The target is a ComEA family DNA-binding protein from Oscillospiraceae.

Target sequence: MIIGYNAFFVPDASGYQYFAASQAEIAVDSGADKTESPAIGVVNINTASEEELDTLPGIGPAIAAEIIAYREENGPFRSPEEIMSVNRIGEKTFEKMKAYITV

Starting antibody Fv, numbered sequentially along each chain: VH: QVQLVQSGAEVKKPGSSVKVSCKASGGSIKYYHIGWVRQAPGQGLEWVGSVLVVINLANYARKFQGRVTITADKSSNIAYMELTSLRFEDTAVYYCARIDNDDDDSDDSENKYGMDVWGQGTTVTVSS VL: QSALTQPPSASGSPGQSVTISCTGTYNDIDYFDYISWYQQHAGKVPKLMIFEVSKRPSGVPDRFSGSKSGNTASLTVSGLQAEDEADYYCSSRISYSMIFVFGGGTKLTVL

In silico complex, binder last:
């Protein structure tokens, strides 16, 4: 069961939750402390609103909505790099934003 | 261009395990997902699971949960799929494929969203 | 059964157009504009023909086109040629997780 996307959904593809039950997917995020020289205005991708996400380089309203939908279904991002599991976000888009995000 | 080269054919007994490798050359797979797709003889394509290479974050189809482990080594540019407790119905060709998940094409290169690069396949035969 | 339903076969004569459908089995798959199509000749690896419903990778002829309406995606092959004879699979992500599903495949025969 994934509570992160809402109380009324059980994702039919909740494979990560099930497959990683013995891993610390529910554990504390572990990636944010090692961010070297974060820029002013760093956006926390676990708590940011759609409007805040839309301010990121390479991110418009459609992709911001995808970020929120992903974290609602899958729970909080465990590291900034996990954002590359969101539709339409890959290496080029991540490289544009990575200095401006945290978990 | 990125190419994916998989390990060779395997013949296995029921109840054993197999580990297939998928080595990339011509480019890094660090910021990509590597997916695994199988095809039993005369059958269609079936999703097994994937891994986001940079953080070794895997997802598995429910059918394979508990029996499959998909991992990657970003430094060697290799992904792996291990399937345990093999059954006769696991006889198939197992493909790895790079998943391009990025919609950004700032250099006018076309998007390659989807499974754009495939390995040659690894035949796994389960027989007694 | 697959959550994406394709007809098991389709056929056409050279020069004609053929459309292959891919229908979600209820409204719970899909629908994220990530439908893709793969071509597989006998004994060969699959090849990506269409991604994001209607986009073509470099090297795919423009006689291959894709579209979507509701929970049904379509692959149209116009100007049918003998080398188009192959199996065709649709695929989609089924949620916001990195989990995919394939349709059962359609064998396209050129008459």
């Amino acid at each position: 069961m994934i509570i992160g996307y809402n109380a009324f959904f059980v994702p039919d593809a909740s494979g990560y939750q099930y497959f990683a039950a013995s891993q610390a997917e529910i554990a504390v995020d572990s990636g944010a402390d090692k961010t070297e020289s974060p820029a002013i205005g760093v956006v926390n991708i676990n708590t940011a609103s759609e409007e805040e996400l839309d301010t990121l380089p390479g991110i418009g309203p459609a992709i911001a909505a995808e970020i929120i939908a992903y974290r609602e279904e899958n729970g909080p991002f465990r590291s900034p790099e996990e954002i590359m599991s969101v539709n339409r976000i890959g290496e080029k888009t991540f490289e544009k934003m990575k200095a401006y995000i945290t978990v | 261009q990125v190419q994916l080269v998989q390990s060779g054919a395997e013949v296995k007994k029921p109840g054993s395990s197999v580990k297939v490798s998928c080595k990339a050359s011509g480019g890094s797979i660090k910021y990509y997902h590597i997916g695994w797709v199988r095809q039993a003889p005369g059958q269609g394509l079936e999703w097994v699971g994937s891994v986001l290479v940079v953080i070794n974050l895997a997802n598995y189809a429910r059918k394979f949960q508990g029996r499959v482990t998909i991992t990657a080594d970003k430094s060697s540019n290799i992904a792996y799929m291990e399937l345990t407790s093999l059954r006769f119905e696991d006889t198939a060709v197992y493909y790895c494929a790079r998943i391009d998940n990025d919609d950004d094409d700032s250099d006018d290169s076309e998007n390659k969203y989807g499974m754009d690069v495939w390995g040659q396949g690894t035949t796994v035969t389960v027989s007694s | 059964q697959s959550a994406l339903t394709q007809p098991p076969s389709a056929s056409g004569s050279p020069g004609q157009s053929v459309t292959i459908s891919c229908t979600g089995t209820y409204n719970d798959i899909d629908y994220f504009d990530y439908i893709s199509w793969y071509q597989q000749h006998a004994g060969k690896v699959p090849k990506l023909m269409i991604f994001e419903v209607s986009k073509r990778p470099s090297g795919v002829p423009d006689r291959f086109s894709g579209s979507k309406s509701g929970n049904t995606a379509s692959l149209t092959v116009s100007g049918l040629q003998a080398e188009d004879e192959a199996d065709y699979y649709c695929s989609s992500r089924i949620s916001y997780s990195m989990i995919f599903v394939f349709g059962g495949g359609t064998k396209l025969t050129v008459l």

All structures and outcomes are computed rather than measured, and each effect comes from comparing how a structure prediction model scores the interfaces.

## Heavy D107S

The heavy D107S variant scores about level with the starting design, which remains the running best. In CDR-H3, the aspartate only grazes target K92, and the serine has no steady contact. The pose shifts and light Y96 gains packing against target Y70, but the acidic side chain appears to contribute little in this setting.

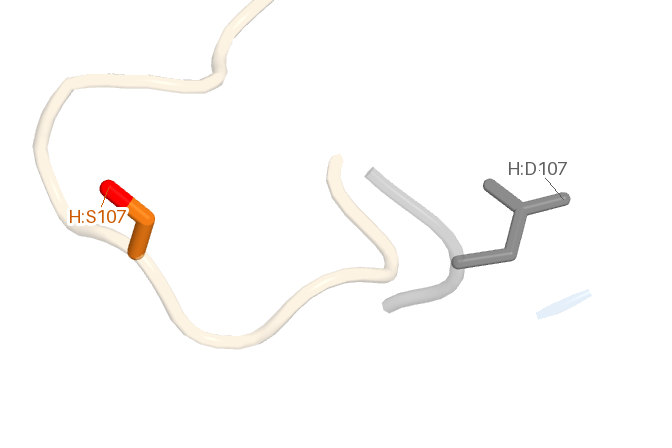
Heavy D107S, with the old side chain in gray and the new in orange; target residues, blue in the close-ups, are too distant to appear here. The close-ups each come from a single predicted structure, whose polar contacts are dashed; the text counts only contacts that most of the models share.

## Heavy V54L

With heavy V54L, predicted affinity falls. Both side chains pack against target E81 from CDR-H2, so the differences lie elsewhere. As the pose shifts, heavy H33 loses its hydrogen bond to the backbone of target M84, and heavy N101 loses those to M84 and V86. Heavy D103 gains backbone partners in target G90 and K92, apparently without compensating. The longer leucine may displace the binder from a closer fit.

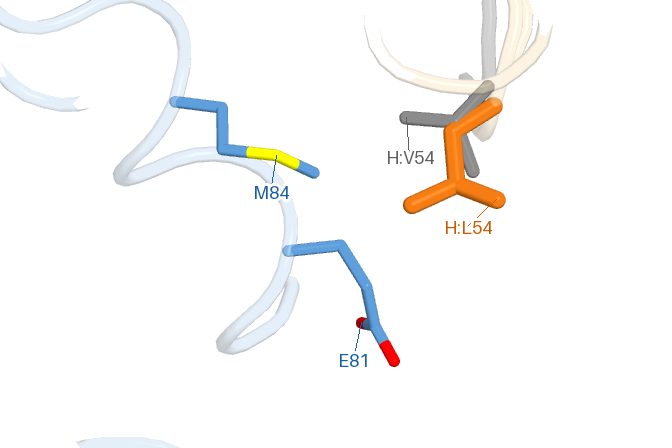
Heavy V54L beside target E81 and M84.

## Heavy L57S

Heavy L57S is inferior to the running best by the score. The CDR-H2 leucine packs against target R78 and E82, whereas serine merely brushes R78, and light S97 also loses a hydrogen bond to target N74. Although R78 and E82 are charged, their aliphatic stems offer a nonpolar surface that serine is probably too small and polar to cover.

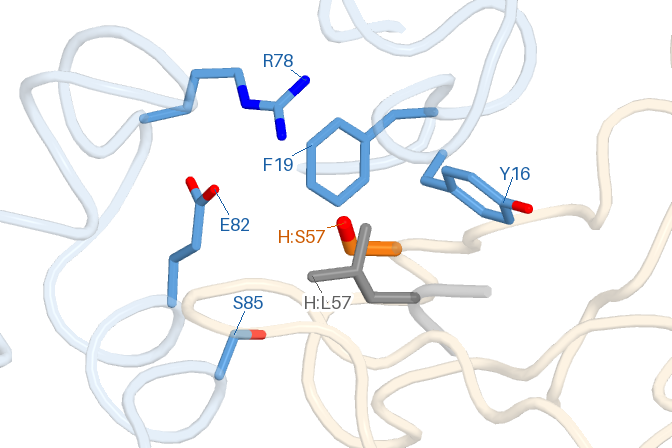
Heavy L57S with target Y16, F19, R78, E82 and S85.

## Heavy Y113K

Predicted affinity rises with heavy Y113K, and this variant becomes the running best. The CDR-H3 tyrosine hydrogen bonds to target N87, while the lysine instead lies near the like charge of target R88. In the shifted pose, heavy N101 gains packing on N87 and light S97 loses its hydrogen bond to target N74. Removing the ring may let the loop settle more closely, but the contacts do not clearly explain the gain.

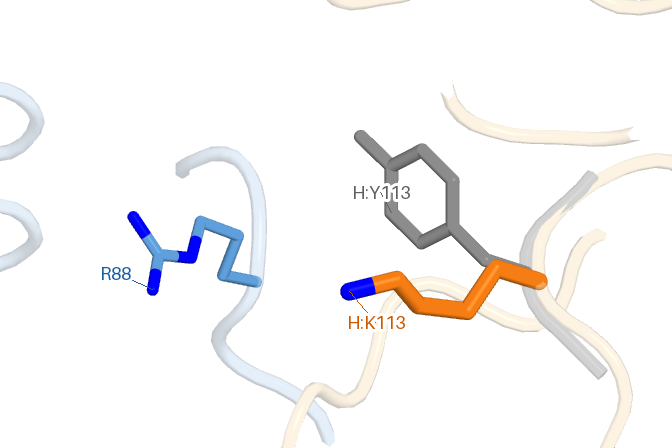
Heavy Y113K near target R88.

## Light Y96N

Light Y96N, made on the design carrying heavy Y113K, lowers predicted affinity. The CDR-L3 tyrosine packs on target A69, and its backbone hydrogen bonds to target E73 and N74. Asparagine retains only the bond to N74. Light R93 and heavy N101 also lose contacts with target S85 and N87, respectively, although heavy Y31 and Y32 gain contacts with target F94 and E91. A broad ring seems better suited to this helix than a small amide.

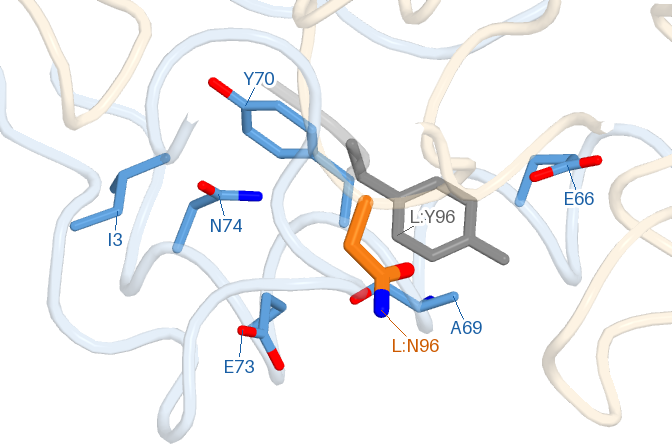
Light Y96N with target I3, E66, A69, Y70, E73 and N74.

## Light S97L

The light S97L variant is far inferior by the score. This CDR-L3 serine makes only glancing contact with target E73 and N74, and leucine only with N74. The larger changes fall on its neighbours, as light S95 and the backbone of light Y96 both lose hydrogen bonds to E73. Heavy N101 also stops packing on target N87, while light Y34 gains a bond to target R88. A bulky hydrophobic group may disturb how the loop rests on this polar surface.

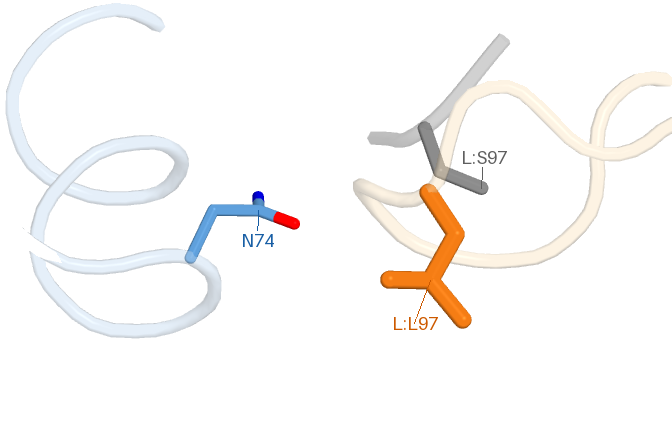
Light S97L beside target N74.

## Heavy K30I

Heavy K30I is superior by the score and joins heavy Y113K in the running best. The CDR-H1 lysine forms a salt bridge with target D33, whereas isoleucine has no persistent partner. The pose shifts, but no new contact accounts for the improvement. The result suggests that this salt bridge is dispensable, as exposed charge pairs often are.

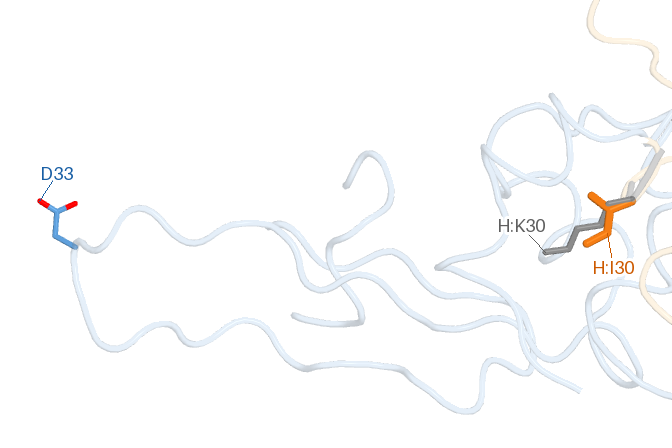
Heavy K30I and target D33.

## Heavy N101T

Predicted affinity falls sharply with heavy N101T. From CDR-H3, the asparagine hydrogen bonds to the backbone of target M84, V86 and I89 and packs on N87, while its own backbone pairs with that of R88 and I89. Threonine only skims this segment. Heavy L52 and light M98 also lose their packing on target M84 and S85. An amide can donate and accept hydrogen bonds at once, and the shorter, branched threonine probably cannot reach the same backbone groups.

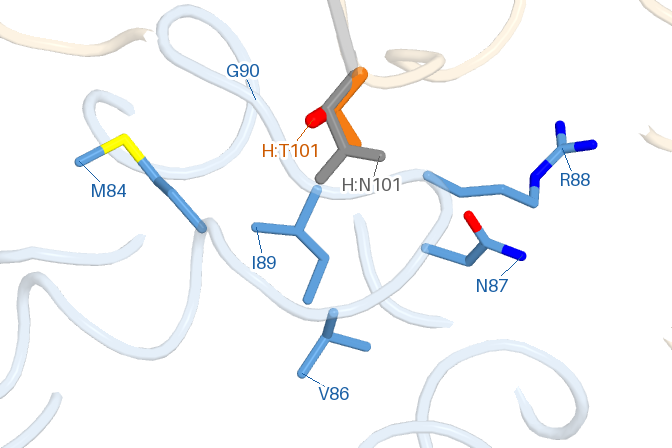
Heavy N101T with target M84, V86, N87, R88, I89 and G90.

## Heavy N101E+D102Y

The double substitution heavy N101E+D102Y scores far below the running best. Glutamate keeps only faint contact with target M84, I89 and G90 in place of the asparagine's network. Heavy D102 hydrogen bonds to the target backbone from G90 to T93 and to the T93 side chain, whereas tyrosine finds no stable partner. Heavy H33, L52 and D103 lose contacts too. Glutamate lacks the amide's donor and tyrosine lacks the compact carboxylate, so either could be harmful, but their effects cannot be separated here.

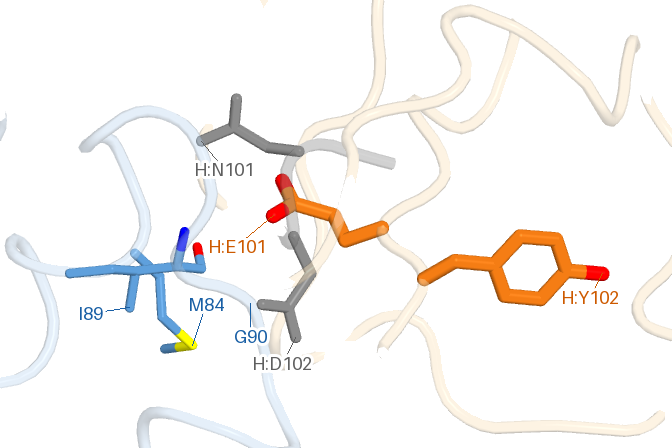
Heavy N101E+D102Y with target M84, I89 and G90.

## Light Y96D

Light Y96D brings a large fall in predicted affinity. In the running best, the tyrosine packs on target A69 and E73. Aspartate keeps the backbone hydrogen bond to E73 but gives up that packing and places a negative charge near target E66 and E73. Heavy D102 also loses its bond to the backbone of target E91. Both asparagine and aspartate thus remove a seemingly useful ring, and charge repulsion plausibly adds to the penalty for aspartate.

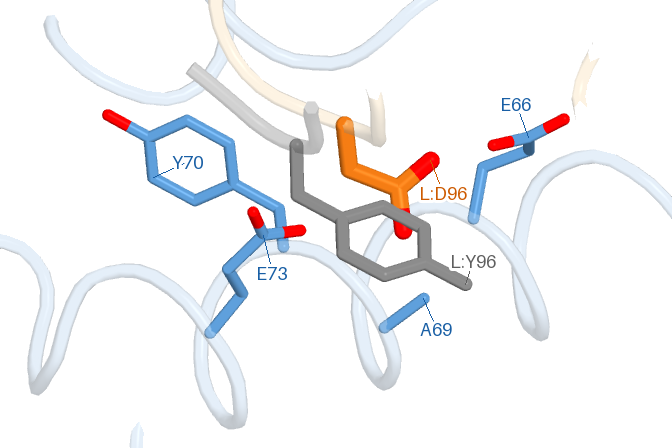
Light Y96D among target E66, A69, Y70 and E73.

## Heavy D102S+D107S

By the score, heavy D102S+D107S is greatly inferior. Serine at heavy 102 lightly touches target R88 and G90, and the hydrogen bonds to G90 through T93 disappear. Heavy D107, which in the running best forms a salt bridge with target K92, loses that contact, and heavy L52, D103 and D104 lose packing.

Target E91 to T93 begin a helix, whose exposed backbone NH groups suit a carboxylate. This, together with the earlier neutrality of heavy D107S, points to heavy D102S as the likelier cause. The inference is tentative, because D107 engages K92 more closely here than in the starting design.

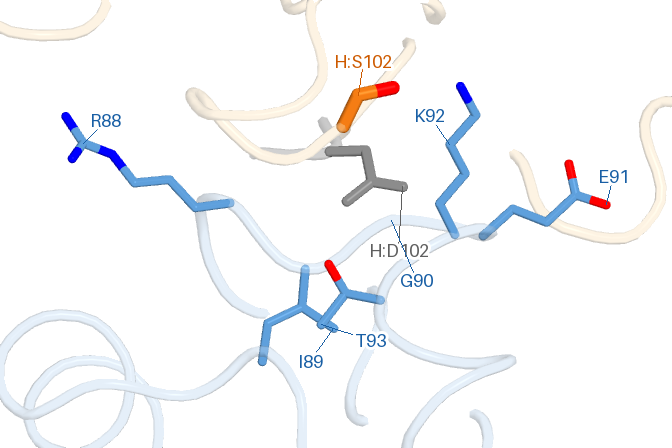
Heavy D102S with target R88, I89, G90, E91, K92 and T93.

## Heavy Y31K+D107Y

For heavy Y31K+D107Y, predicted affinity falls steeply. Lysine in CDR-H1 preserves the tyrosine's packing on target M84 and E91 and adds a salt bridge with target E95. At heavy 107, the salt bridge with target K92 gives way to tyrosine packing on target I59 and G60. The binder adopts a different pose, which may be poorer overall despite these new contacts. Neither substitution can be blamed individually.

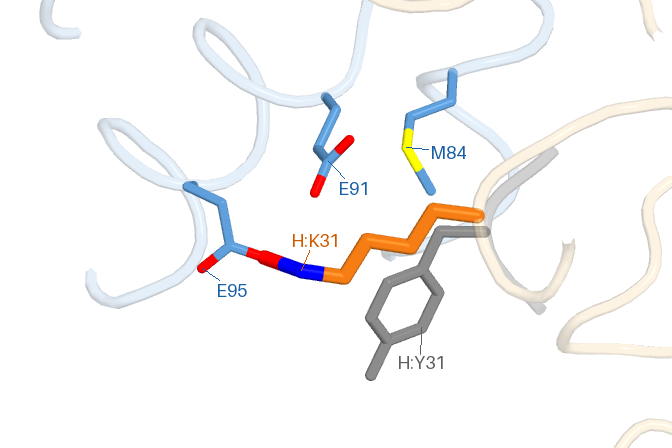
Heavy Y31K with target M84, E91 and E95.

## Light Y34D+S95P

Light Y34D+S95P is superior by the score, and both substitutions are carried into the running best. In CDR-L1, the tyrosine packs on and hydrogen bonds to target N87, which aspartate scarcely reaches. In CDR-L3, proline gives up the serine's hydrogen bond to target E73. Light R93, light Y96 and heavy N101 also lose contacts.

The gains appear in CDR-H1, where heavy Y31 now packs on target F94 and E95 and heavy Y32 hydrogen bonds to target E91. Proline may stiffen its loop, and the pair may favor a pose that engages this helix more fully. Similar gains accompany the inferior light Y96N, however, so they are an incomplete explanation, and neither substitution can be credited alone.

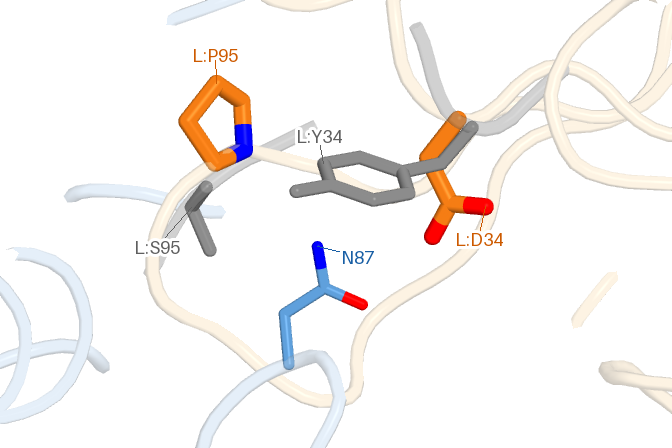
Light Y34D+S95P, shown with target N87.

## Light Y26F

Light Y26F leaves predicted affinity essentially unchanged, and the running best stands. Neither ring has a steady target contact from this CDR-L1 position, so the hydroxyl appears unimportant to the interface.

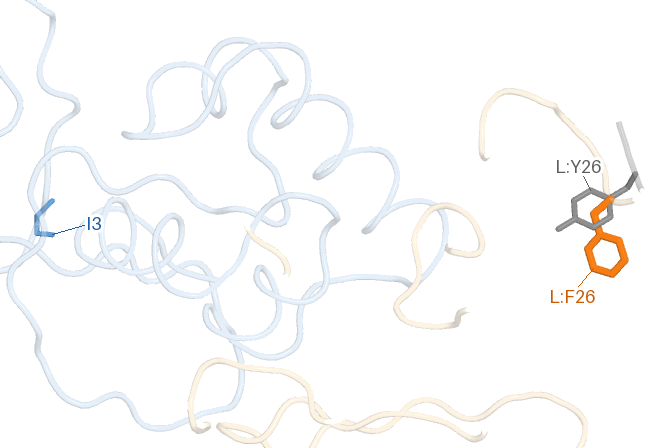
Light Y26F and target I3.

## What the predictions favor

The best design overall carries heavy K30I+Y113K and light Y34D+S95P. It is far superior to the starting design by the score, and its interface is predicted with confidence.

Final sequence: VH: QVQLVQSGAEVKKPGSSVKVSCKASGGSIIYYHIGWVRQAPGQGLEWVGSVLVVINLANYARKFQGRVTITADKSSNIAYMELTSLRFEDTAVYYCARIDNDDDDSDDSENKKGMDVWGQGTTVTVSS VL: QSALTQPPSASGSPGQSVTISCTGTYNDIDYFDDISWYQQHAGKVPKLMIFEVSKRPSGVPDRFSGSKSGNTASLTVSGLQAEDEADYYCSSRIPYSMIFVFGGGTKLTVL

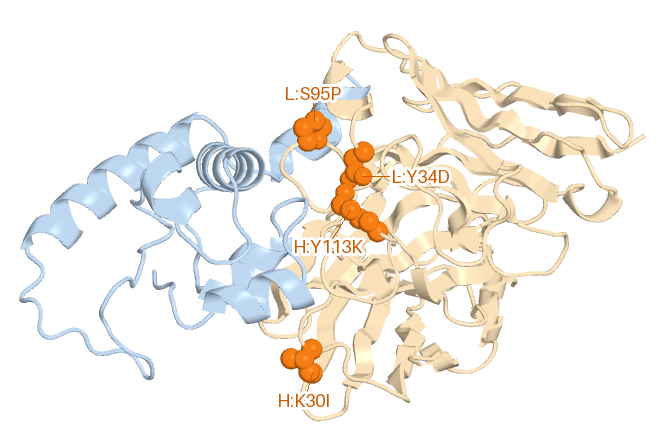
The final complex, with the target in pale blue, the binder in pale orange and the side chains that differ from the start as orange spheres.

The predictions favor a binder that satisfies the target backbone from M84 to T93, across a loop and the ends of its flanking helices. Heavy N101 supplies an amide for the loop, and heavy D102 a short carboxylate for the following helix. Every variant that replaces either scores far lower, although D102 is changed only in pairs. Around this core in the final model, heavy D103, D104 and D108 pair with target R88, K96 and K92, respectively, while heavy K113 and light R93 hydrogen bond to target N87.

Packing completes the modelled interface. Valine is preferred to leucine at heavy 54 against target E81, and leucine to serine at heavy 57 against target E82. Heavy Y31 covers target M84 and the E91 to E95 helix, and light Y96 lays its ring on target A69 and E73.

The predictions disfavor small polar residues at light 96, especially a negative charge near target E66 and E73, and added bulk at light 97 or heavy 54. Peripheral hydrogen bonds and salt bridges appear more expendable, provided the backbone network of heavy N101 and D102 is preserved.